Mutants of a minibinder against RadA

A helix-borne leucine, surrounded by hydrophobic binder side chains, marks the centre of this site on RadA, a DNA repair protein from Gammaproteobacteria. The 75-residue minibinder lays two helices against the leucine's helix and pairs a strand with a neighbouring target strand.

Target sequence: MKVTETSADLALVMALLSSFRDRPLPKDVVVFGEVGLAGEIRPVPSGQERLMEAFKHGFKKAIVPAANMPKGGIEGMQIHGVKKLSEAISAFDEL

Starting binder: QRIDPDYAFGFFDLAGRLVPVPRRFVEEFGARFRAPLREYVRRYGEERALILFFHDYRDEMYRFFEDFVERLRNQ

Folding the sequences together gives this model.
Amino acid sequence: MKVTETSADLALVMALLSSFRDRPLPKDVVVFGEVGLAGEIRPVPSGQERLMEAFKHGFKKAIVPAANMPKGGIEGMQIHGVKKLSEAISAFDEL
Amino acid sequence: QRIDPDYAFGFFDLAGRLVPVPRRFVEEFGARFRAPLREYVRRYGEERALILFFHDYRDEMYRFFEDFVERLRNQ
Repeated sequence: MKVTETSADLALVMALLSSFRDRPLPKDVVVFGEVGLAGEIRPVPSGQERLMEAFKHGFKKAIVPAANMPKGGIEGMQIHGVKKLSEAISAFDEL
Repeated sequence: QRIDPDYAFGFFDLAGRLVPVPRRFVEEFGARFRAPLREYVRRYGEERALILFFHDYRDEMYRFFEDFVERLRNQ
């Protein structure tokens, strides 16, 4: 199995949180990012391309690593750039 | 049963492709992992439990996702 990509870590953690709190994620949110052993959120390959692709497909919100944030953002897209899991949890609360 | 077009959220699969995740995935995922996660939350609190639980169950969660995607492809 070719499991060298860790970009889904944060998405899986947000799905856990969503299920545990019984609070659905909005269908127009995209999530990616690597989650470290201390809860740090690390960038993934091609993060800006991922955001642009998601926006083109109708995703208007995102929770992603701060290091993957495009300069100037993406007009019309609400992007939460996070550095640690606590910030991702706060972003989830704001959805 | 109908394929529910309601998406729960979006993420990128292991091939880097954008996958709108059906609500059914979140429901099945939650049903599999909620009980063992509850024990971690009782012991460590929610945030620390998410970190520890994710790393303890990471391979199983990725395998669950891969199995789910394969089932969708076979419909």

The central leucine is target L16. Every gain, loss or lack of change described here is a computational estimate, as is every structure, and none is measured. Each mutant is built on and compared with the working design, the best so far, which at first is the starting binder.

Mutant 1. V41L with D67E leaves predicted affinity about the same. In binder helix 1, leucine rests on target F20 as valine does, while position 67 in helix 2 has no lasting target contact with either acid. Both mutations conserve side-chain chemistry, and neither is kept.

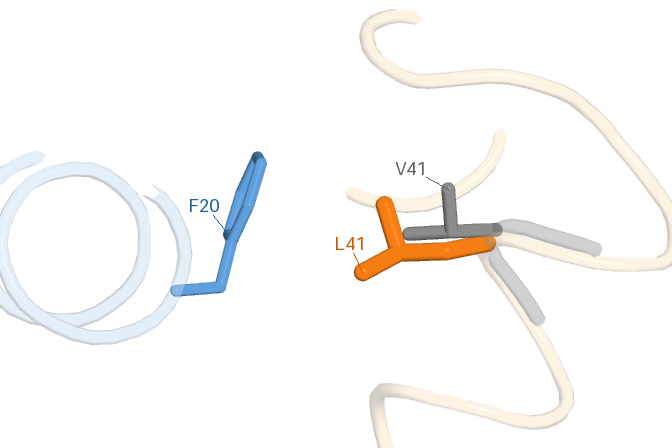
Binder V41L beside target F20, with the old side chain gray, the new one orange and target residues blue. The close-ups each come from a single predicted structure, whose polar contacts are dashed; the text follows the consensus of the predictions, so the two can differ.

Mutant 2. M61I makes little difference to the modelled interaction. This helix 2 side chain trades target L16 for L12, a turn away, and binder L50 also loses its contact with L16. Isoleucine still meets a hydrophobic surface, which may explain the tolerance. The working design keeps methionine.

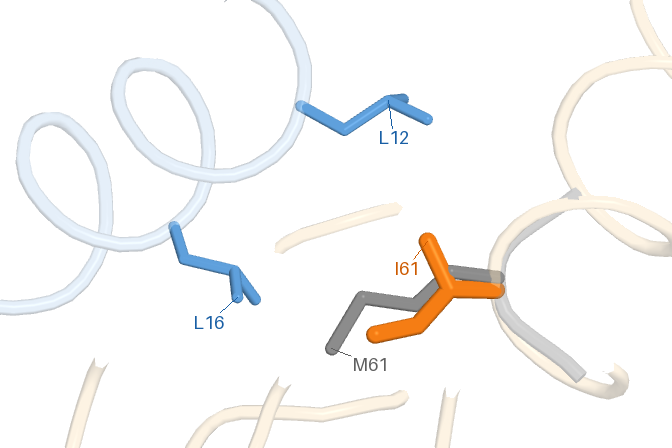
Binder M61I with target L12 and L16.

Mutant 3. L50R is expected to reduce affinity. From helix 2, leucine covers target V13, L16 and L17. Arginine retains L17 and reaches target I89, but gives up V13 and L16 and brings its positive charge near target R21. Poorer hydrophobic packing and charge repulsion are both plausible causes. Leucine stays.

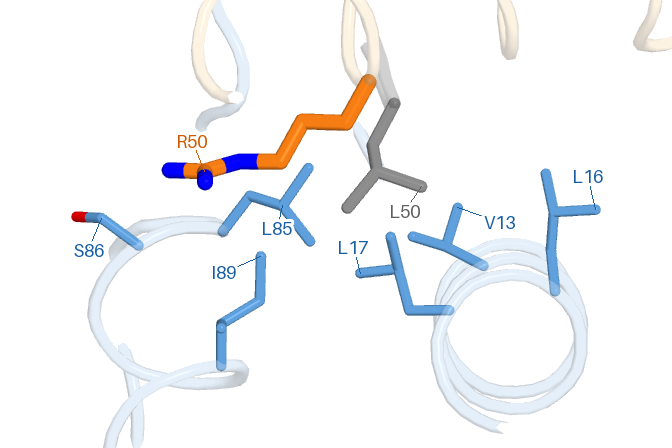
Binder L50R among target V13, L16, L17 and I89.

Mutant 4. R58Y has essentially no effect on predicted affinity. The helix 2 arginine forms a salt bridge with target D9, whereas tyrosine only grazes target K2, T4, T6 and D9. New contacts elsewhere, including binder R2 with target H57, might offset the lost bridge. The mutation is not carried forward.

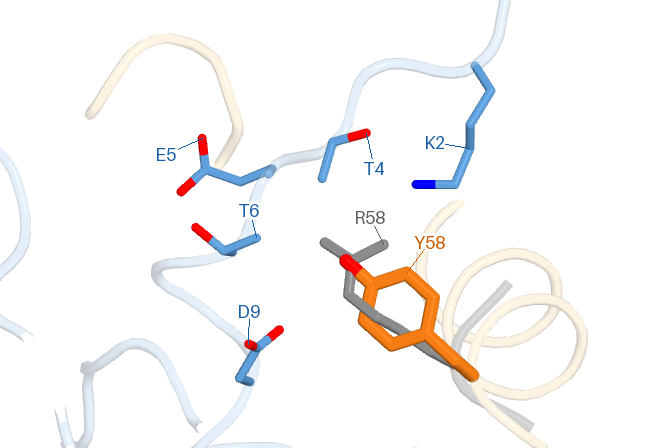
Binder R58Y near target K2, T4, T6 and D9.

Mutant 5. With F29I and I51F, the modelled interaction holds steady. In helix 1, the smaller isoleucine keeps target L16 but loses L12 and A15. In helix 2, position 51 keeps target G39 and exchanges target L85 for loop residues L37 and A38. Helix 1 also picks up target S19, so the contacts appear to be redistributed without net benefit. Neither mutation is retained.

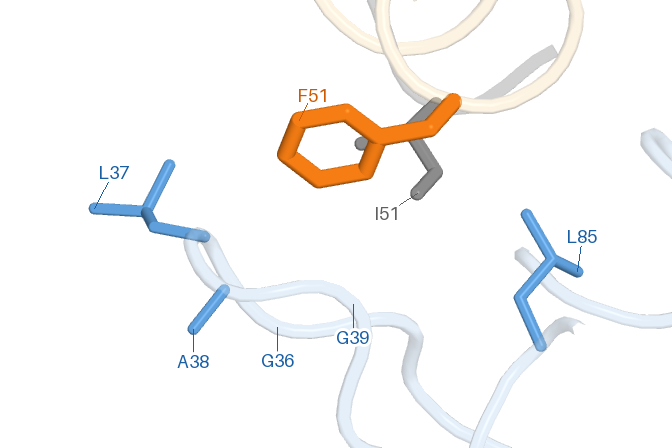
Binder I51F beside target L37, A38, G39 and L85.

Mutant 6. With R38V and M61W, the modelled interaction gets weaker. Valine in helix 1 hardly reaches target F20, on which arginine rests. Tryptophan adds target L12 and V13 to methionine's L16 contact, while binder F33 and L50 lose target L16 and binder F54 loses target L12. The large ring may crowd its neighbours, although the two mutations are not tested separately. Both are dropped.

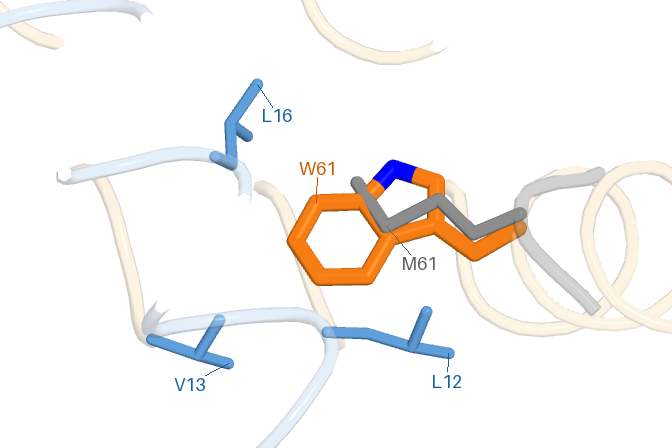
Binder M61W against target L12, V13 and L16.

Mutant 7. F12L is predicted to be neutral for affinity. On binder strand 1, leucine preserves phenylalanine's contacts with target F32 and R50 but not with V30. A smaller hydrophobic side chain seems sufficient here, though it offers no advantage, and the working design keeps F12.

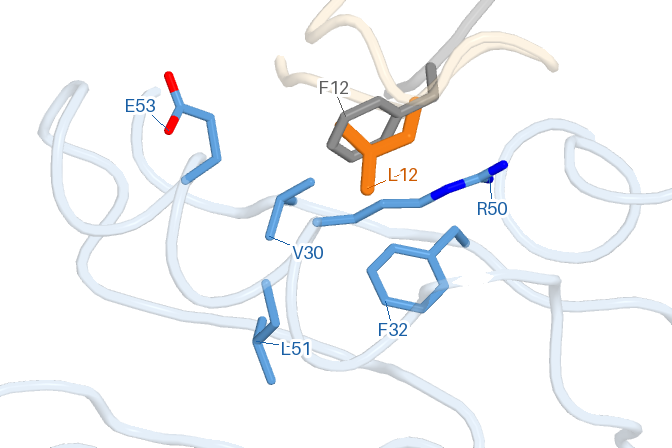
Binder F12L with target V30, F32 and R50.

Mutant 8. E46D with L50E is expected to reduce affinity. Shortening binder E46, in helix 2, removes its contact with target L17 and its salt bridge to target R21. The new E50 takes over that bridge and touches L17, but leaves target V13 and L16. As with arginine, a charge at position 50 probably suits this hydrophobic patch poorly, though E46D may share the cost. The pair is set aside.

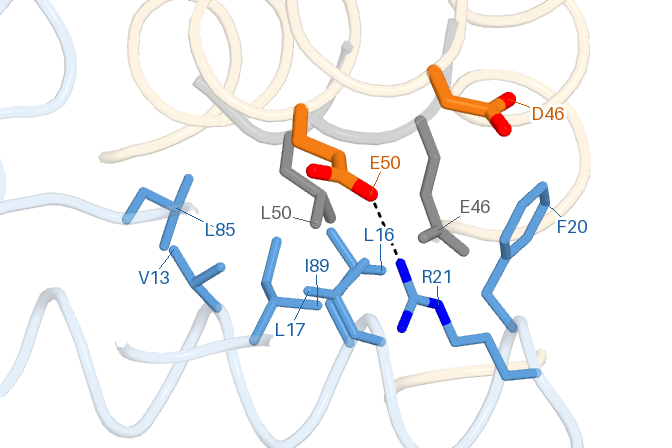
Binder L50E and E46D near target V13, L16, L17 and R21.

Mutant 9. G10L leaves the modelled interaction about as strong as before. Glycine in strand 1 makes backbone hydrogen bonds with target V29 and V31. Leucine instead shows a contact with target F59, and binder F12 loses target V30 and F32. The contacts do not clearly explain why these losses cost so little. Glycine remains.

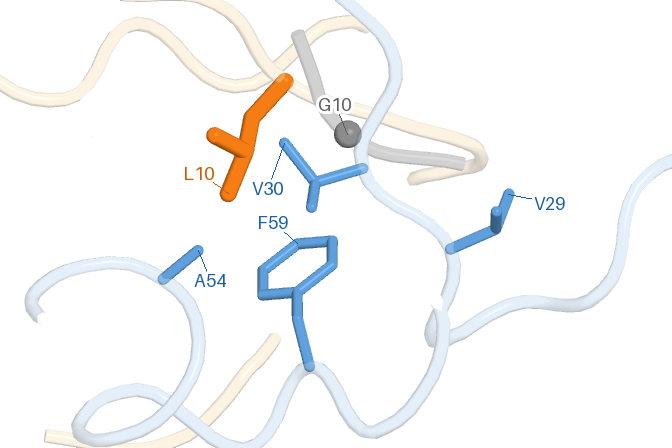
Binder G10L beside target V29, V30 and F59.

Mutant 10. L18F with E66D produces no clear shift in predicted affinity. On strand 2, phenylalanine holds target H57 and F59 but loses leucine's contacts with E53 and A54. In helix 2, position 66 swaps contact with target M1 for a hydrogen bond to T4. Binder F12 now reaches target E53, perhaps compensating in part. The working design is unchanged.

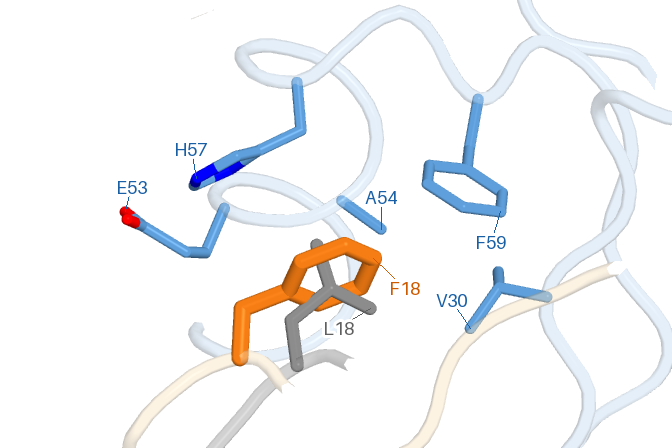
Binder L18F among target E53, A54, H57 and F59.

Mutant 11. After L37M in the binder, modelled affinity is much the same. Methionine in helix 1 spans target L16 and F20 just as leucine does, consistent with their similar size and hydrophobicity. The mutation is not adopted.

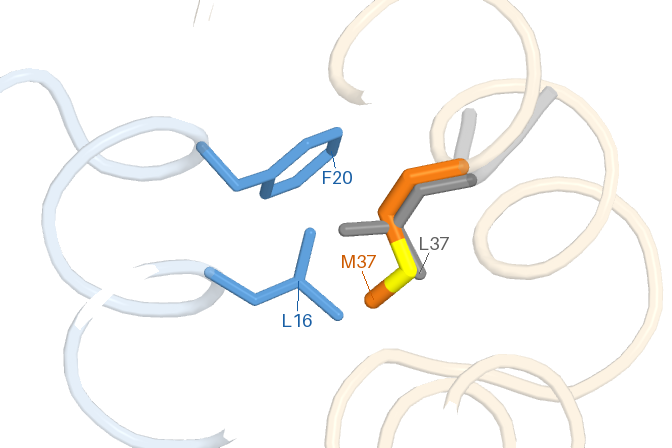
Binder L37M against target L16 and F20.

Mutant 12. V41W is expected neither to enhance nor to reduce affinity. Like valine and leucine at this position, tryptophan contacts only target F20. There appears to be room for a large ring, but the extra bulk finds no new partner. Valine stays.

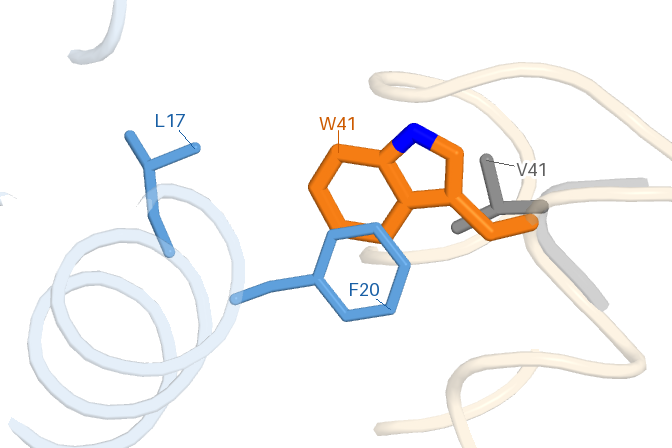
Binder V41W near target L17 and F20.

Mutant 13. L50Y leaves predicted affinity roughly level. Tyrosine loses target V13, keeps L16 and L17, and adds I89. Its uncharged ring can presumably cover this hydrophobic surface in a way that arginine and glutamate cannot. The working design retains leucine.

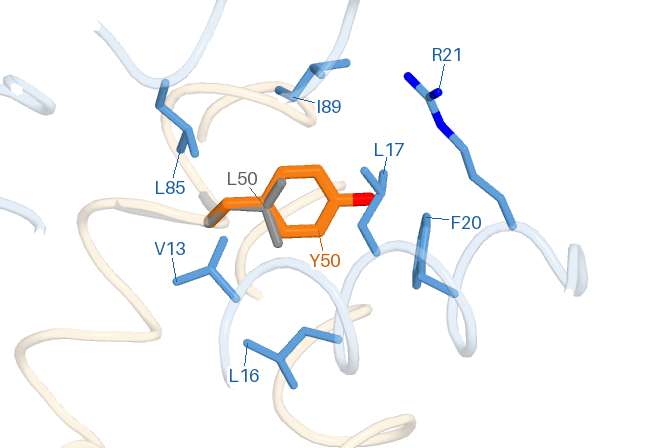
Binder L50Y among target V13, L16, L17 and I89.

Mutant 14. With L14I and R23V, the modelled interaction is essentially unchanged. Isoleucine in the binder loop lies against target E5 as leucine does, and position 23 in helix 1 has no persistent target contact before or after. With little altered at either position, neither mutation is kept.

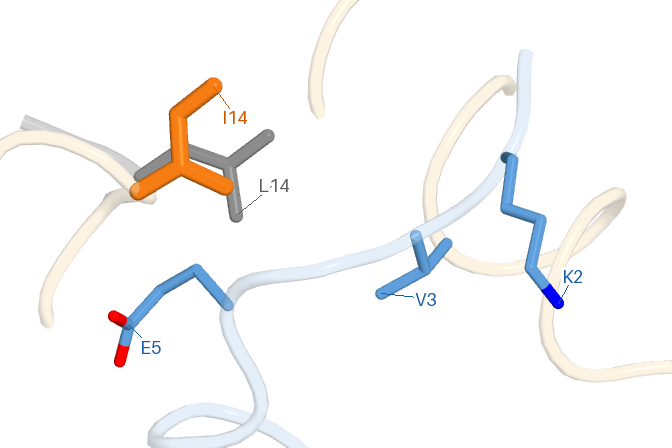
Binder L14I beside target K2, V3 and E5.

Mutant 15. G10V with R23I has no appreciable effect on computed affinity. Valine contacts target V30 and F59 in place of glycine's backbone bonds, and the flanking binder F9 and F11 lose target V29 and A11, respectively. Binder I23 only brushes target K27. As with G10L, new hydrophobic contact may make up for looser strand pairing. The pair is not carried forward.

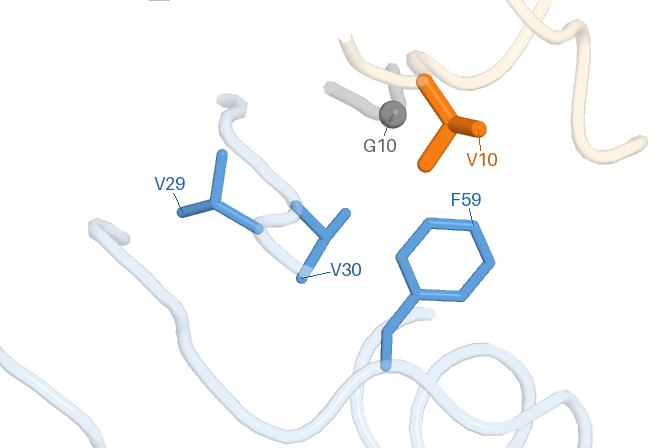
Binder G10V with target V29, V30 and F59.

Mutant 16. F54L is expected to enhance affinity. In helix 2, leucine keeps target D9 and V13 and exchanges L12 for the strand residue V35. Elsewhere, binder I51 gains target L37, and binder I3 gains target K27 and F59. Phenylalanine also reaches V35 in several mutants that bring no gain, so the likelier explanation is a better fit of the smaller side chain between target helix and strand. This mutant becomes the working design.

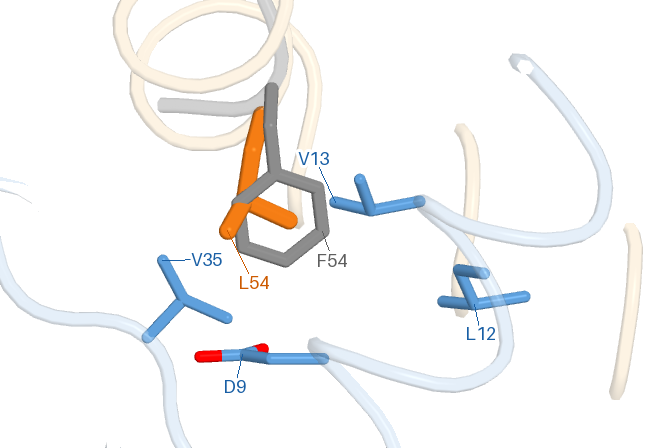
Binder F54L among target D9, L12, V13 and V35.

Mutant 17. L14E with E47A leaves predicted affinity close to that of the new working design. Binder E14 no longer contacts target E5, possibly because both are acidic. In helix 2, alanine only skims target L85 and I89, where glutamate lies against S86 and I89. These contacts seem dispensable, but neither mutation is adopted.

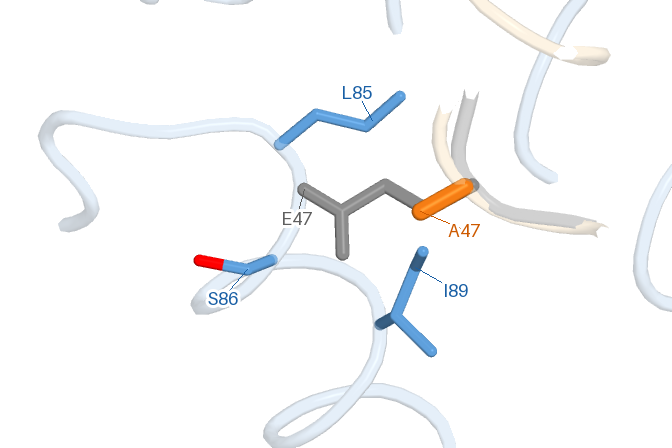
Binder E47A near target L85, S86 and I89.

Mutant 18. With F29L and H55N, the modelled interaction is about equally strong. Leucine keeps target A15 and L16 but loses L12. Asparagine in helix 2 keeps target L37 but lacks histidine's contact with G36 and its hydrogen bond to the V35 backbone. That bond also disappears without a net penalty in mutant 5, suggesting it is not essential. The working design stands.

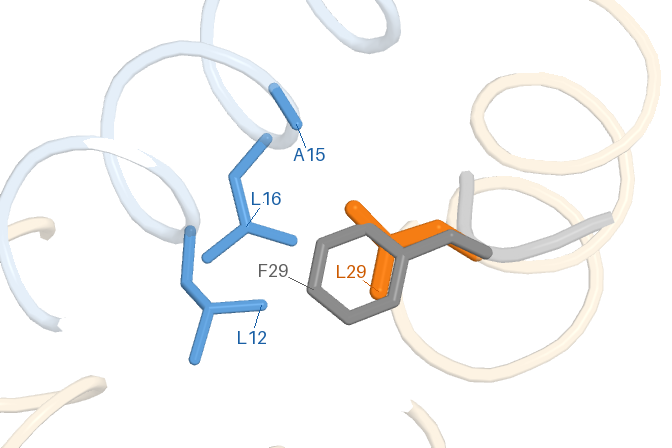
Binder F29L against target L12, A15 and L16.

Mutant 19. With R2L and Y7T, the modelled interaction gets stronger. Both lie in the binder's N-terminal loop, where arginine makes only glancing contact with target H57 and tyrosine with target K27. Leucine now sits against H57 and threonine against K27, while binder F9, L18 and F65 gain target V31, A54 and L12, respectively. The smaller side chains may let the loop settle closer, but neither can be credited alone. Both join the working design.

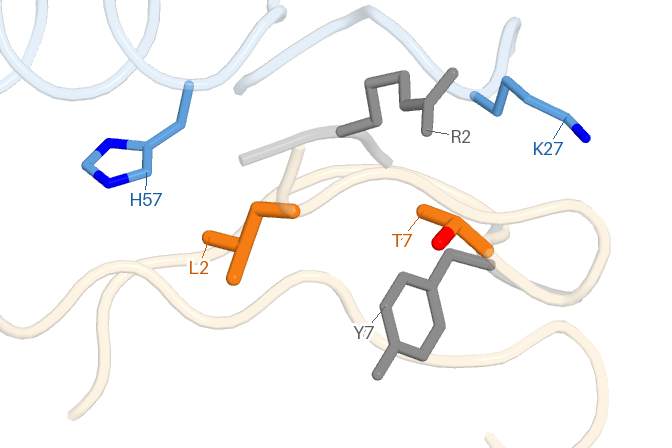
Binder R2L and Y7T with target K27 and H57, the old binder overlaid on the new pose.

The best design overall is mutant 19, which carries R2L, Y7T and F54L. Its modelled interaction is far stronger than that of the starting binder, and its interface is predicted with confidence.

Final binder: QLIDPDTAFGFFDLAGRLVPVPRRFVEEFGARFRAPLREYVRRYGEERALILFLHDYRDEMYRFFEDFVERLRNQ

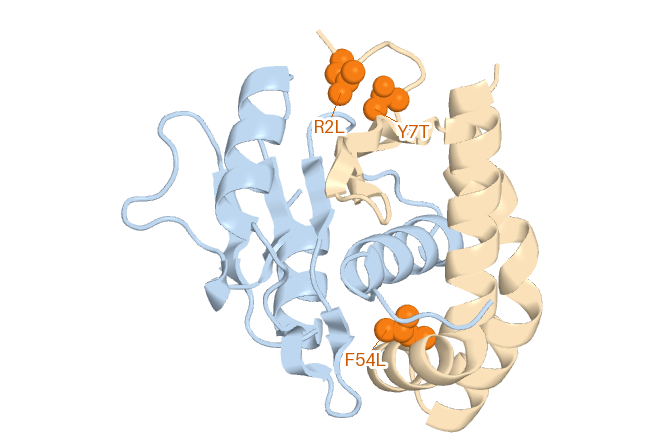
The final complex, with the target pale blue, the binder pale orange and side chains that differ from the start as orange spheres.

The predictions favor a binder that covers target L12, V13, L16, L17 and F20 with hydrophobic side chains, here binder F29, F33, L37, V41, L50, F53, L54 and M61. Position 54 does better with leucine than phenylalanine, position 50 accepts leucine or tyrosine, and position 41 tolerates a wide range of sizes. Beside this core, binder G10 pairs with target V29 and V31, while binder F9, F12 and L18 supply hydrophobic packing. In the N-terminal loop, the favored pair is L2 and T7, against target H57 and K27.

Polar contacts border the core, with binder E46 meeting target R21 and binder R58 and Y62 meeting target D9, although the R58 salt bridge is replaceable in the models. The predictions argue against arginine at binder position 50, against glutamate there combined with E46D, and against M61W combined with R38V. They favor uncharged, well-fitting side chains over the target helix and show no reward for extra bulk.